# Substitutions in a nanobody against ribosomal protein mL53

The target was the large ribosomal subunit protein mL53 from Oomycota.

Target sequence: MAARDVIRFLKKAEISFSSFDSRATGACEFYRQLNATKTKKVNPKCEVVYNVAVHGKSDPLIKLTFINDKQEKYHVPGRDVRDIFNDIEYHCSQIESDLEAQGKSMD

Starting nanobody, numbered sequentially along the chain: EVQLVESGGGLVQPGGSLRLSCAASGFTVSYRLLSWVRQAPGKGLEWIGRIESGGDIYYNPSLKSLVTISRDNSKNTLYLQMNSLRAEDTATYYCARARILSGELAYWGQGTTVTVSS

Structure prediction before any mutation:
């Protein structure tokens, strides 16, 4: 599943949203999938954190630190979880390609 | 450096059995999706089956009764047990590791040749 593939590329995932924010459904589902026991077993070193946001003050936000130490922010108000994963997977595929060019494995 | 090395091929009589090995280095077999694939002389690639990181195993339905995939994590090695071999099972057998996101087989061994002949 997408979360089990994506977590392999992460050192940290910080997901910030208000449970009262109707636009946070995708961010909430992204957090739930990454925080699932089966997903965390794939990469136990990845820190998955939920940050409570104040409703009405900021958009749902996903902050990722990748295994190459690059950081990305994804502002995701109203975004479906599938679209969120698609954006993240694009960056993950670049990391995988870079490792292959070097003859390396993330494992 | 990622490497996959197949071994255990050879000449075997029809009805015989053979176990192929795929020794991996540069990565941990239990963390990745690995497949067995074969290619008969002059033919295209035929997928045999795969083992996923969680240990789930999936087979080509047409070969399911003839093959068994297993993995020994302590030896970092994948196995293919083949039974009731026929002349049509003559092929070069490869193990390969999939890319995580696309699922495309990207790292291939050199293959080991199995010849089934009386």
């Amino acid at each position: 599943m997408a979360a089990r593939d994506v977590i392999r590329f992460l050192k940290k995932a910080e997901i910030s949203f208000s449970s009262f924010d109707s636009r946070a459904t995708g961010a909430c589902e992204f957090y739930r999938q990454l925080n699932a026991t089966k997903t965390k077993k794939v990469n136990p070193k990845c820190e998955v954190v939920y940050n409570v946001a104040v409703h009405g003050k900021s958009d749902p936000l996903i902050k990722l630190t990748f295994i190459n130490d690059k950081q990305e922010k994804y502002h995701v108000p109203g975004r479906d979880v599938r679209d969120i994963f698609n954006d993240i997977e694009y960056h993950c595929s670049q990391i995988e390609s870079d490792l292959e060019a070097q003859g390396k494995s993330m494992d | 450096e990622v490497q996959l090395v197949e071994s255990g091929g050879g000449l075997v009589q029809p009805g015989g059995s053979l176990r192929l090995s795929c020794a991996a280095s540069g990565f941990t077999v239990s963390y990745r999706l690995l497949s067995w694939v074969r290619q008969a002389p002059g033919k295209g690639l035929e997928w045999i089956g795969r083992i996923e990181s969680g240990g789930d195993i999936y087979y080509n339905p047409s070969l399911k009764s003839l093959v068994t995939i297993s993995r020994d994590n302590s030896k970092n090695t994948l196995y293919l047990q083949m039974n009731s071999l026929r002349a049509e099972d003559t092929a070069t057998y490869y193990c390969a590791r999939a890319r995580i996101l696309s699922g495309e087989l990207a790292y291939w061994g050199q293959g080991t040749t199995v010849t089934v002949s009386s």

Every structure here was predicted, and every binding outcome was computed from those models rather than measured.

## Step 1. Isoleucine 100 to asparagine

Changing isoleucine 100 to asparagine in CDR3 reduced predicted binding, so the starting design remained the reference, the best variant so far. Ile100 had nestled against target Asp5, Arg8, Phe9 and Met106, with a backbone hydrogen bond to target Glu96. The asparagine variant could not be placed reliably. A polar amide was probably a poor match for the greasy surface offered by phenylalanine and methionine.

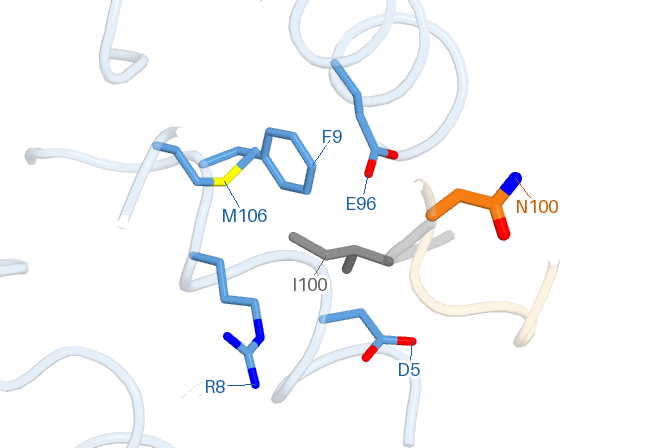
Isoleucine 100 (gray) to asparagine (orange), laid onto the reference pose, with target Asp5, Arg8, Phe9, Glu96 and Met106 in blue. Here and below, any dashes link polar atoms that lie close in one sampled model; only those that persist from model to model count as bonds in the text.

## Step 2. Arginine 99 to histidine

The modelled interaction got weaker on changing arginine 99 to histidine, also in CDR3, and arginine stayed. It had lain against target Glu96 and Glu100, forming a salt bridge with the latter. With histidine, the binding arrangement was uncertain. A shorter, mostly neutral side chain presumably served this acidic stretch of helix less well.

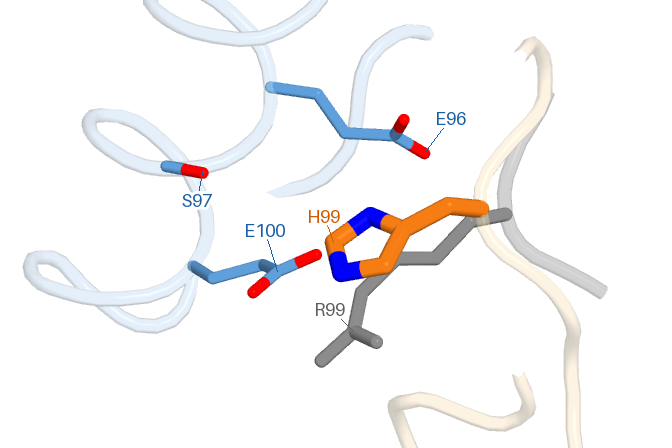
Arginine 99 to histidine, beside target Glu96, Ser97 and Glu100.

## Step 3. Leucine 101 to valine

The CDR3 substitution of leucine 101 to valine was expected to hurt and was dropped. Leucine had touched target Phe9, Glu89, Cys92 and Ser93, all on helices, whereas the valine variant gave no dependable complex. Being shorter, valine may have given up some of that packing while offering no polar group in exchange.

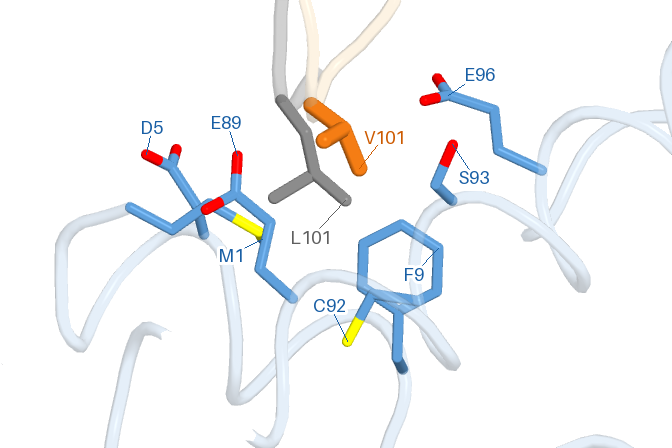
Leucine 101 to valine, among target residues including Phe9, Glu89, Cys92 and Ser93.

## Step 4. Leucine 101 to threonine

Predicted affinity was higher after changing leucine 101 to threonine, and this variant became the reference. Thr101 kept the contacts with target Phe9, Cys92 and Ser93, lost Glu89, and added Met1 and Glu96. It also hydrogen-bonded to target Glu96 through both backbone and side chain. Threonine and valine have nearly the same shape, so their opposite outcomes pointed to the hydroxyl, a natural partner for a carboxylate, as the likely advantage.

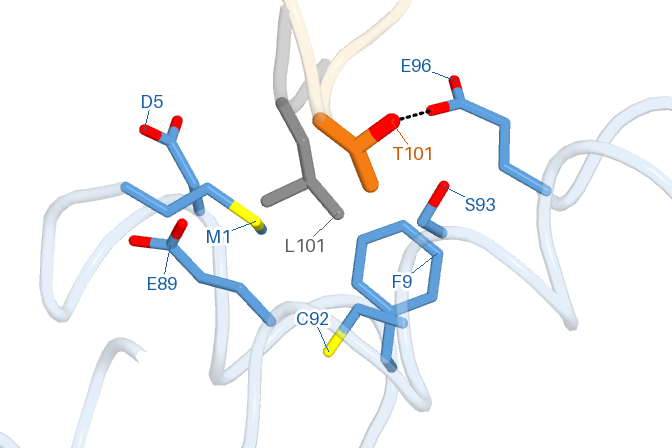
Leucine 101 to threonine, with target Met1, Phe9, Cys92, Ser93 and Glu96 among the residues shown.

## Step 5. Positions 31, 54 and 57

Three substitutions came together: tyrosine 31 to leucine in CDR1, and glycine 54 to glutamate and isoleucine 57 to threonine in CDR2. Predicted binding was improved, and all three entered the reference.

Like tyrosine, Leu31 made a backbone hydrogen bond to target Arg8 and rested against target Asp107. Neither CDR2 position touched the target consistently, before or after. Elsewhere, binder Tyr107 gained contact with target Gly103, while binder Arg32 lost its salt bridge to target Glu96 and its packing against target Asp107. These mixed changes did not explain the gain, and no single substitution could be credited.

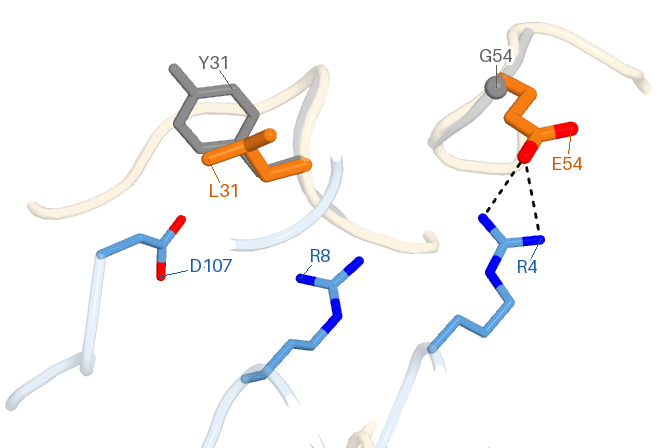
Tyrosine 31 to leucine and glycine 54 to glutamate, shown with target Arg4, Arg8 and Asp107.

## Step 6. Arginine 32 to lysine

Changing arginine 32 to lysine in CDR1 gave what was expected to be a much weaker binder, so the reference stood. Arg32 had formed a hydrogen bond to target Ser105 and a salt bridge to target Asp107, despite sitting near the like charge of target Arg8. The lysine variant had no trustworthy placement. Positive charge alone was apparently insufficient, and arginine's broad, flat end group may have mattered.

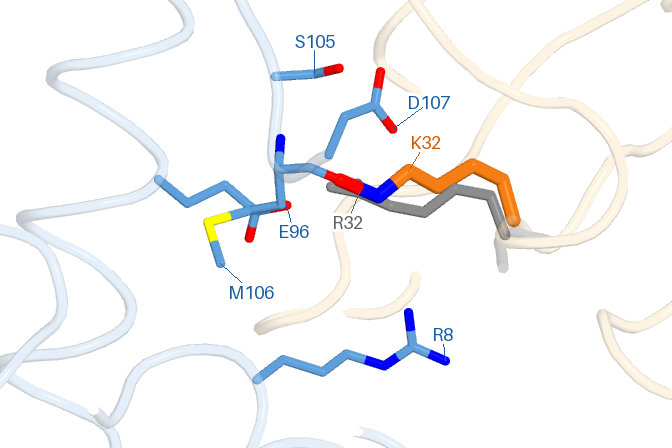
Arginine 32 to lysine, near target Arg8, Glu96, Ser105, Met106 and Asp107.

## Step 7. Positions 31, 100 and 107

Leucine 31 to threonine in CDR1 was combined with isoleucine 100 to leucine and tyrosine 107 to phenylalanine in CDR3. Predicted affinity was far lower, and none was retained.

In the reference, Leu31 had met target Arg8 and Asp107, and Ile100 had occupied the patch around target Phe9. Binder Tyr107 had leaned on target Glu100 and Gly103 and hydrogen-bonded to the backbone of target Lys104. Phenylalanine lacks tyrosine's hydroxyl, a possible cost, but the new complex was too uncertain to interpret and the three effects could not be separated.

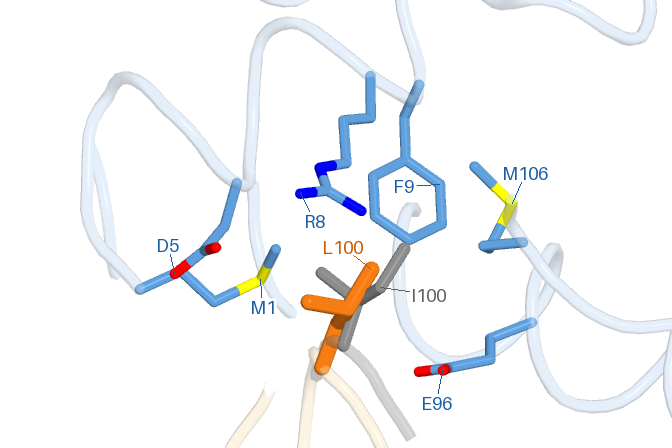
Isoleucine 100 to leucine, with target Met1, Asp5, Arg8, Phe9, Glu96 and Met106.

## Step 8. Leucine 31 to glutamine

On its own, leucine 31 to glutamine made the modelled interaction much weaker, and leucine was kept. No reliable geometry emerged for the variant. The hydrogen bond to target Arg8 had used the binder's backbone, which glutamine also provides. The trouble therefore probably lay in the flexible, polar side chain, which may have failed to reproduce leucine's fit against target Asp107.

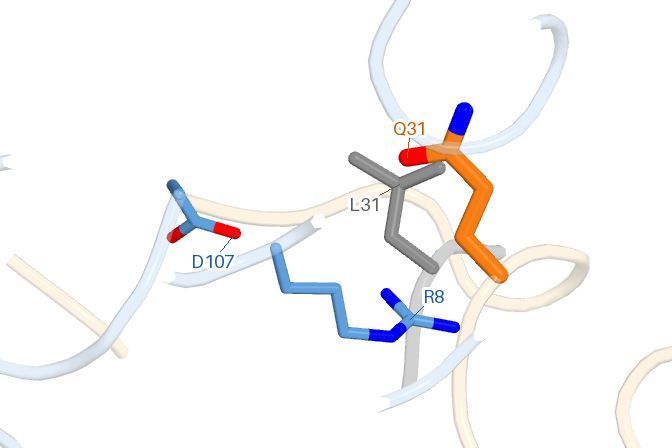
Leucine 31 to glutamine, beside target Arg8 and Asp107.

## Step 9. Threonine 101 to arginine

Threonine 101 to arginine was expected to hurt greatly and was set aside. Threonine had fitted among target Met1, Phe9, Cys92, Ser93 and Glu96, hydrogen-bonding to the last. With arginine, the nanobody's position was unresolved. Although the nearby glutamates might attract a positive charge, so long a side chain was probably hard to accommodate against the helices.

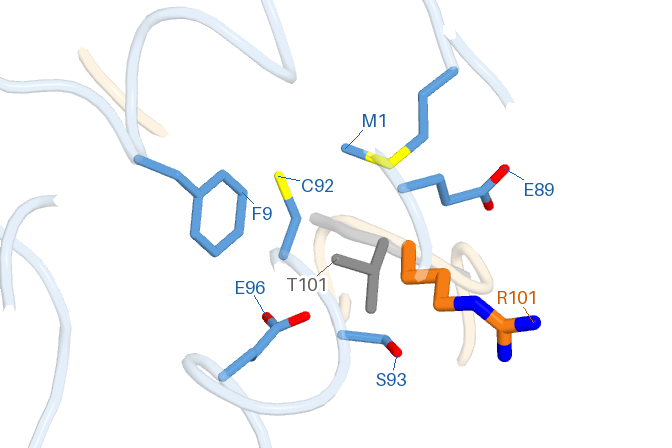
Threonine 101 to arginine, among target Met1, Phe9, Glu89, Cys92, Ser93 and Glu96.

## Step 10. Arginine 97 to threonine

Predicted binding was sharply reduced by changing arginine 97 to threonine at the base of CDR3, so arginine remained. It had made a hydrogen bond to Ser105 in the target's C-terminal tail, and its replacement left no convincing model of the complex. Threonine can also form hydrogen bonds, but it probably lacked the reach for this one.

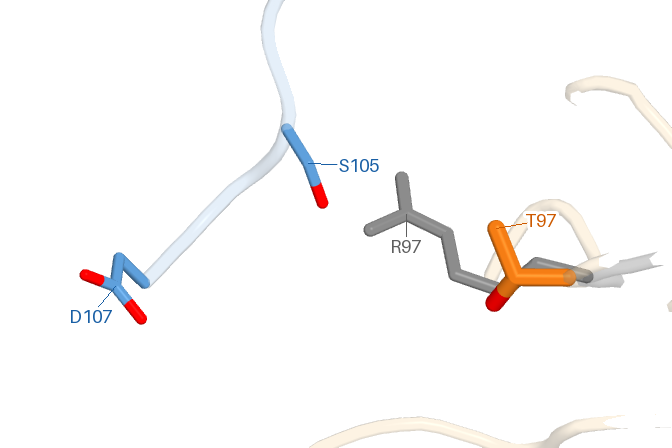
Arginine 97 to threonine, with target Ser105 and Asp107.

## Step 11. Leucine 31 to histidine

The variant changing leucine 31 to histidine was expected to be a weaker binder and was not adopted. His31 preserved the backbone hydrogen bond to target Arg8 and replaced packing against target Asp107 with a hydrogen bond. Binder Arg32 regained its salt bridge to target Glu96, while binder Tyr107 lost contact with target Gly103. The new polar contacts apparently did not repay the lost packing, perhaps because polar groups must shed water before pairing.

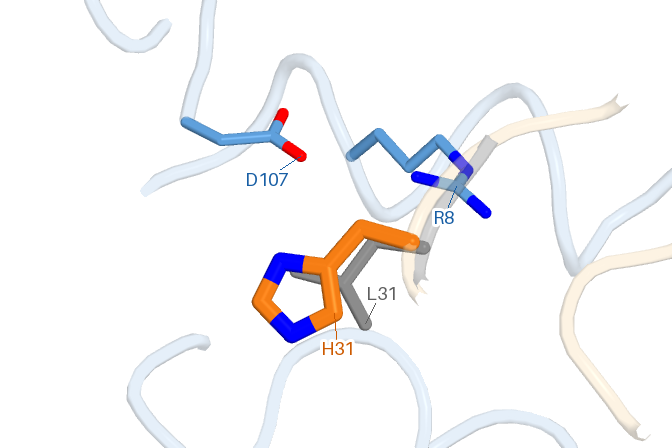
Leucine 31 to histidine, next to target Arg8 and Asp107.

## Step 12. Arginine 32 to tryptophan

With the substitution of arginine 32 to tryptophan, the modelled interaction got stronger, and the variant became the reference. Arginine's hydrogen bond to target Ser105 and salt bridge to target Asp107 disappeared. Trp32 instead lay against target Arg8, Met106 and Asp107, and hydrogen-bonded to that aspartate.

The exchange also removed a positive charge from beside target Arg8. Relief of repulsion and the broad indole surface could both have contributed. Tryptophan shares with arginine a flat group able to donate a hydrogen bond, which might explain why both outranked lysine.

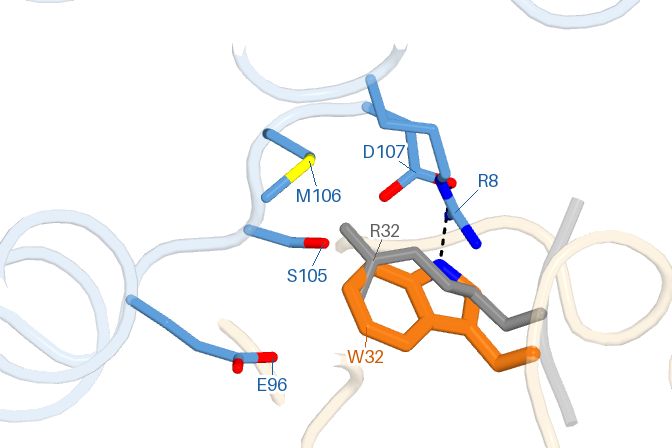
Arginine 32 to tryptophan, shown with target Arg8, Glu96, Ser105, Met106 and Asp107.

## Step 13. Phenylalanine 27 to lysine

Changing phenylalanine 27 to lysine in CDR1 left predicted affinity much lower, and the reference was unchanged. Phe27 had only grazed target Ser105 and Asp107, yet the variant could not be positioned with any certainty. Such light contacts did not explain the size of the loss. An aromatic residue here often supports the fold of CDR1, a role that a charged side chain might have disrupted.

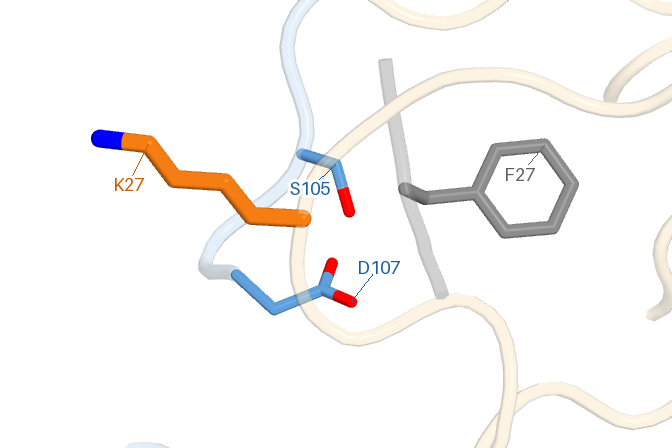
Phenylalanine 27 to lysine, overlaid on the reference pose near target Ser105 and Asp107.

## Step 14. Phenylalanine 27 to tyrosine

Phenylalanine 27 to tyrosine greatly reduced predicted binding, so phenylalanine stayed. The ring was preserved and only a hydroxyl added, but again no credible complex emerged. The faint contacts with target Ser105 and Asp107 offered no explanation. Together with the lysine result, this suggested a snug, nonpolar environment within the nanobody itself.

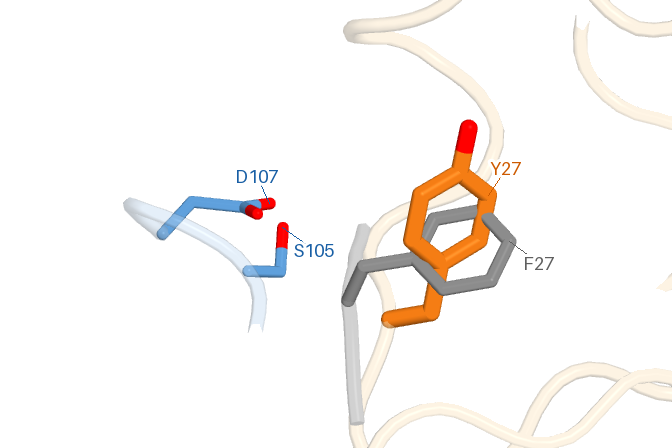
Phenylalanine 27 to tyrosine, laid onto the reference pose with target Ser105 and Asp107.

## Step 15. Positions 32, 33 and 52

This step joined tryptophan 32 to arginine and leucine 33 to tyrosine in CDR1 with glutamate 52 to aspartate in CDR2. The combination was expected to hurt and was discarded.

Arg32 recovered its polar contacts with target Ser105 and Asp107, but sacrificed tryptophan's packing and again put a positive charge near target Arg8. Binder Thr28 also lost a backbone hydrogen bond to target Asp107. Positions 33 and 52 made no lasting target contact in either form. The reversal of step 12 was the likeliest cause, although indirect effects of the other substitutions remained possible.

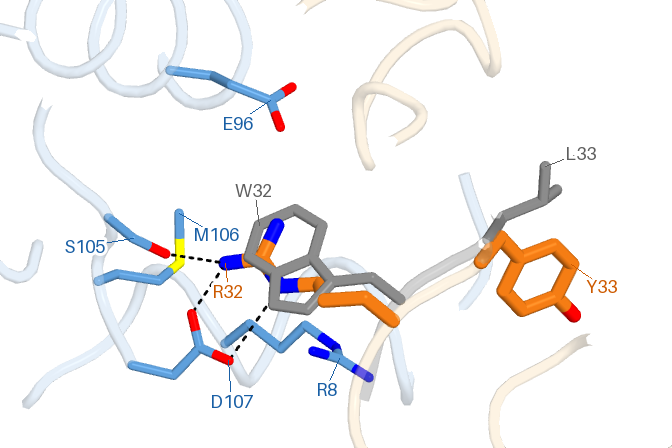
Tryptophan 32 to arginine and leucine 33 to tyrosine, with target Arg8, Glu96, Ser105, Met106 and Asp107.

## Step 16. Isoleucine 100 to leucine

Predicted binding was essentially unchanged by isoleucine 100 to leucine, and the reference kept isoleucine. Leu100 no longer touched target Asp5, but retained the packing against target Arg8, Phe9 and Met106 and the backbone hydrogen bond to target Glu96. Compared with asparagine in step 1, this suggested that hydrophobic bulk mattered more than exact branching. It also made leucine an unlikely sole cause of the loss in step 7, though the reference had since changed.

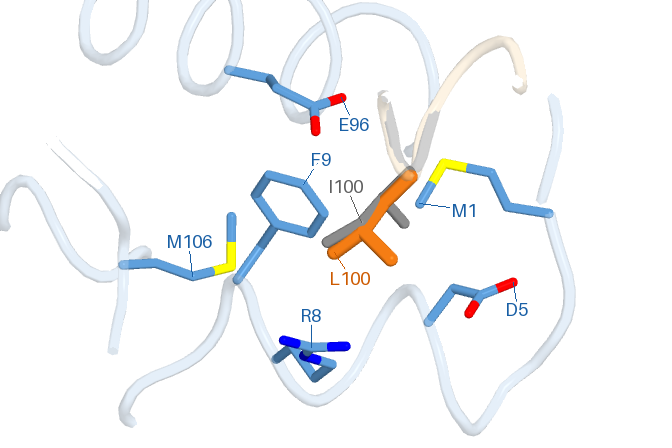
Isoleucine 100 to leucine, among target residues including Asp5, Arg8, Phe9, Glu96 and Met106.

## Step 17. Positions 31, 99 and 100

Leucine 31 to histidine, arginine 99 to lysine and isoleucine 100 to leucine were made together. The modelled interaction got weaker, and none was carried forward.

His31 again traded packing for a hydrogen bond at target Asp107. Lys99 kept the salt bridge to target Glu100 and the contact with target Glu96, but no longer packed against the former. Leu100 lost target Asp5, and binder Tyr107 gained a hydrogen bond to the backbone of target Glu100. The earlier single substitutions cast more suspicion on histidine than on leucine, while lysine's share remained unknown.

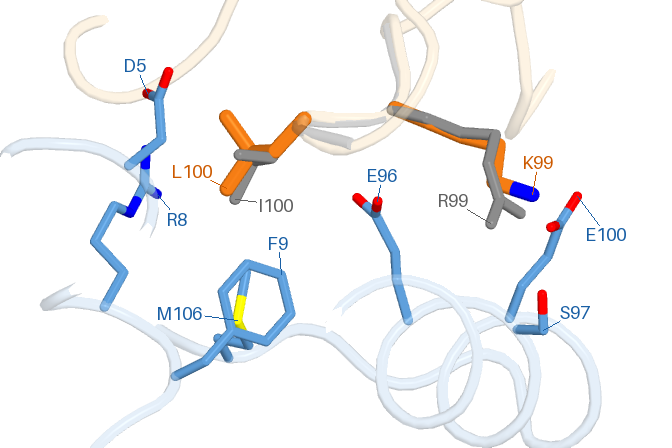
Isoleucine 100 to leucine and arginine 99 to lysine, near target residues including Arg8, Phe9, Glu96, Glu100 and Met106.

## Step 18. Arginine 97 to glutamine

After changing arginine 97 to glutamine, the nanobody was expected to be a far weaker binder, and arginine was retained. Gln97 only brushed target Ser105, where arginine had made a hydrogen bond, and binder Leu31 lost its packing against target Asp107. As threonine had also fared badly, this position seemed to need arginine's length, its charge, or both, to hold the target's tail.

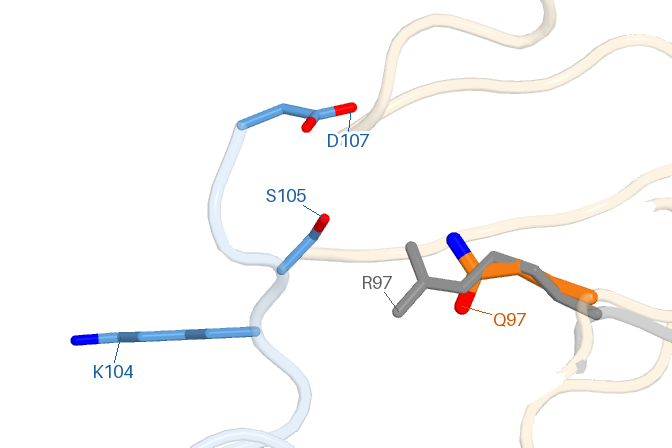
Arginine 97 to glutamine, beside target Lys104, Ser105 and Asp107.

## The final design

The best design overall was the reference from step 12: EVQLVESGGGLVQPGGSLRLSCAASGFTVSLWLLSWVRQAPGKGLEWIGRIESEGDTYYNPSLKSLVTISRDNSKNTLYLQMNSLRAEDTATYYCARARITSGELAYWGQGTTVTVSS

It carried tyrosine 31 to leucine, arginine 32 to tryptophan, glycine 54 to glutamate, isoleucine 57 to threonine and leucine 101 to threonine. Its predicted binding was greatly improved over the start, and its interface was modelled with confidence.

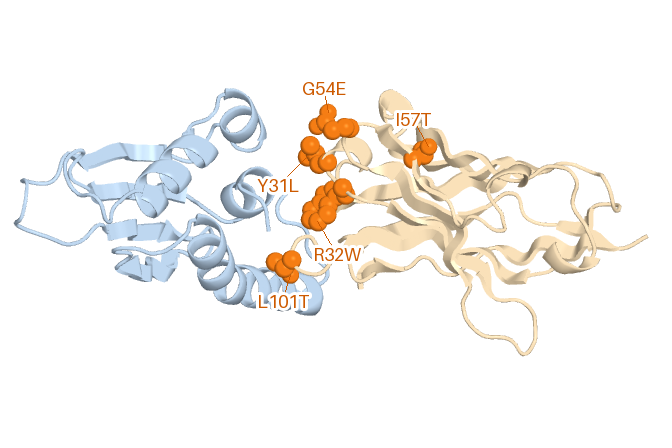
The whole final complex, with the target pale blue, the nanobody pale orange and the side chains that differ from the start as orange spheres.

## What this target wanted from a binder

Against the target's helices, the predictions favored a CDR3 with arginine at 99 beside target Glu96 and Glu100, isoleucine or leucine at 100 against target Phe9 and the nearby Met106, and a small, hydroxyl-bearing threonine at 101 to hydrogen-bond with target Glu96.

Around target Arg8 and the C-terminal tail, they favored leucine at binder position 31, tryptophan at 32, and arginine at 97 reaching target Ser105. Binder Val2, Thr28 and Tyr107 also held the tail through hydrogen bonds involving backbone atoms, although none was varied alone. Phenylalanine was preferred at 27 despite its slight contact with the target.

The predictions argued against glutamine or histidine at binder position 31, positive charge at 32 (especially lysine), shorter neutral residues at 97, histidine at 99, asparagine at 100, valine or arginine at 101, and lysine or even tyrosine at 27.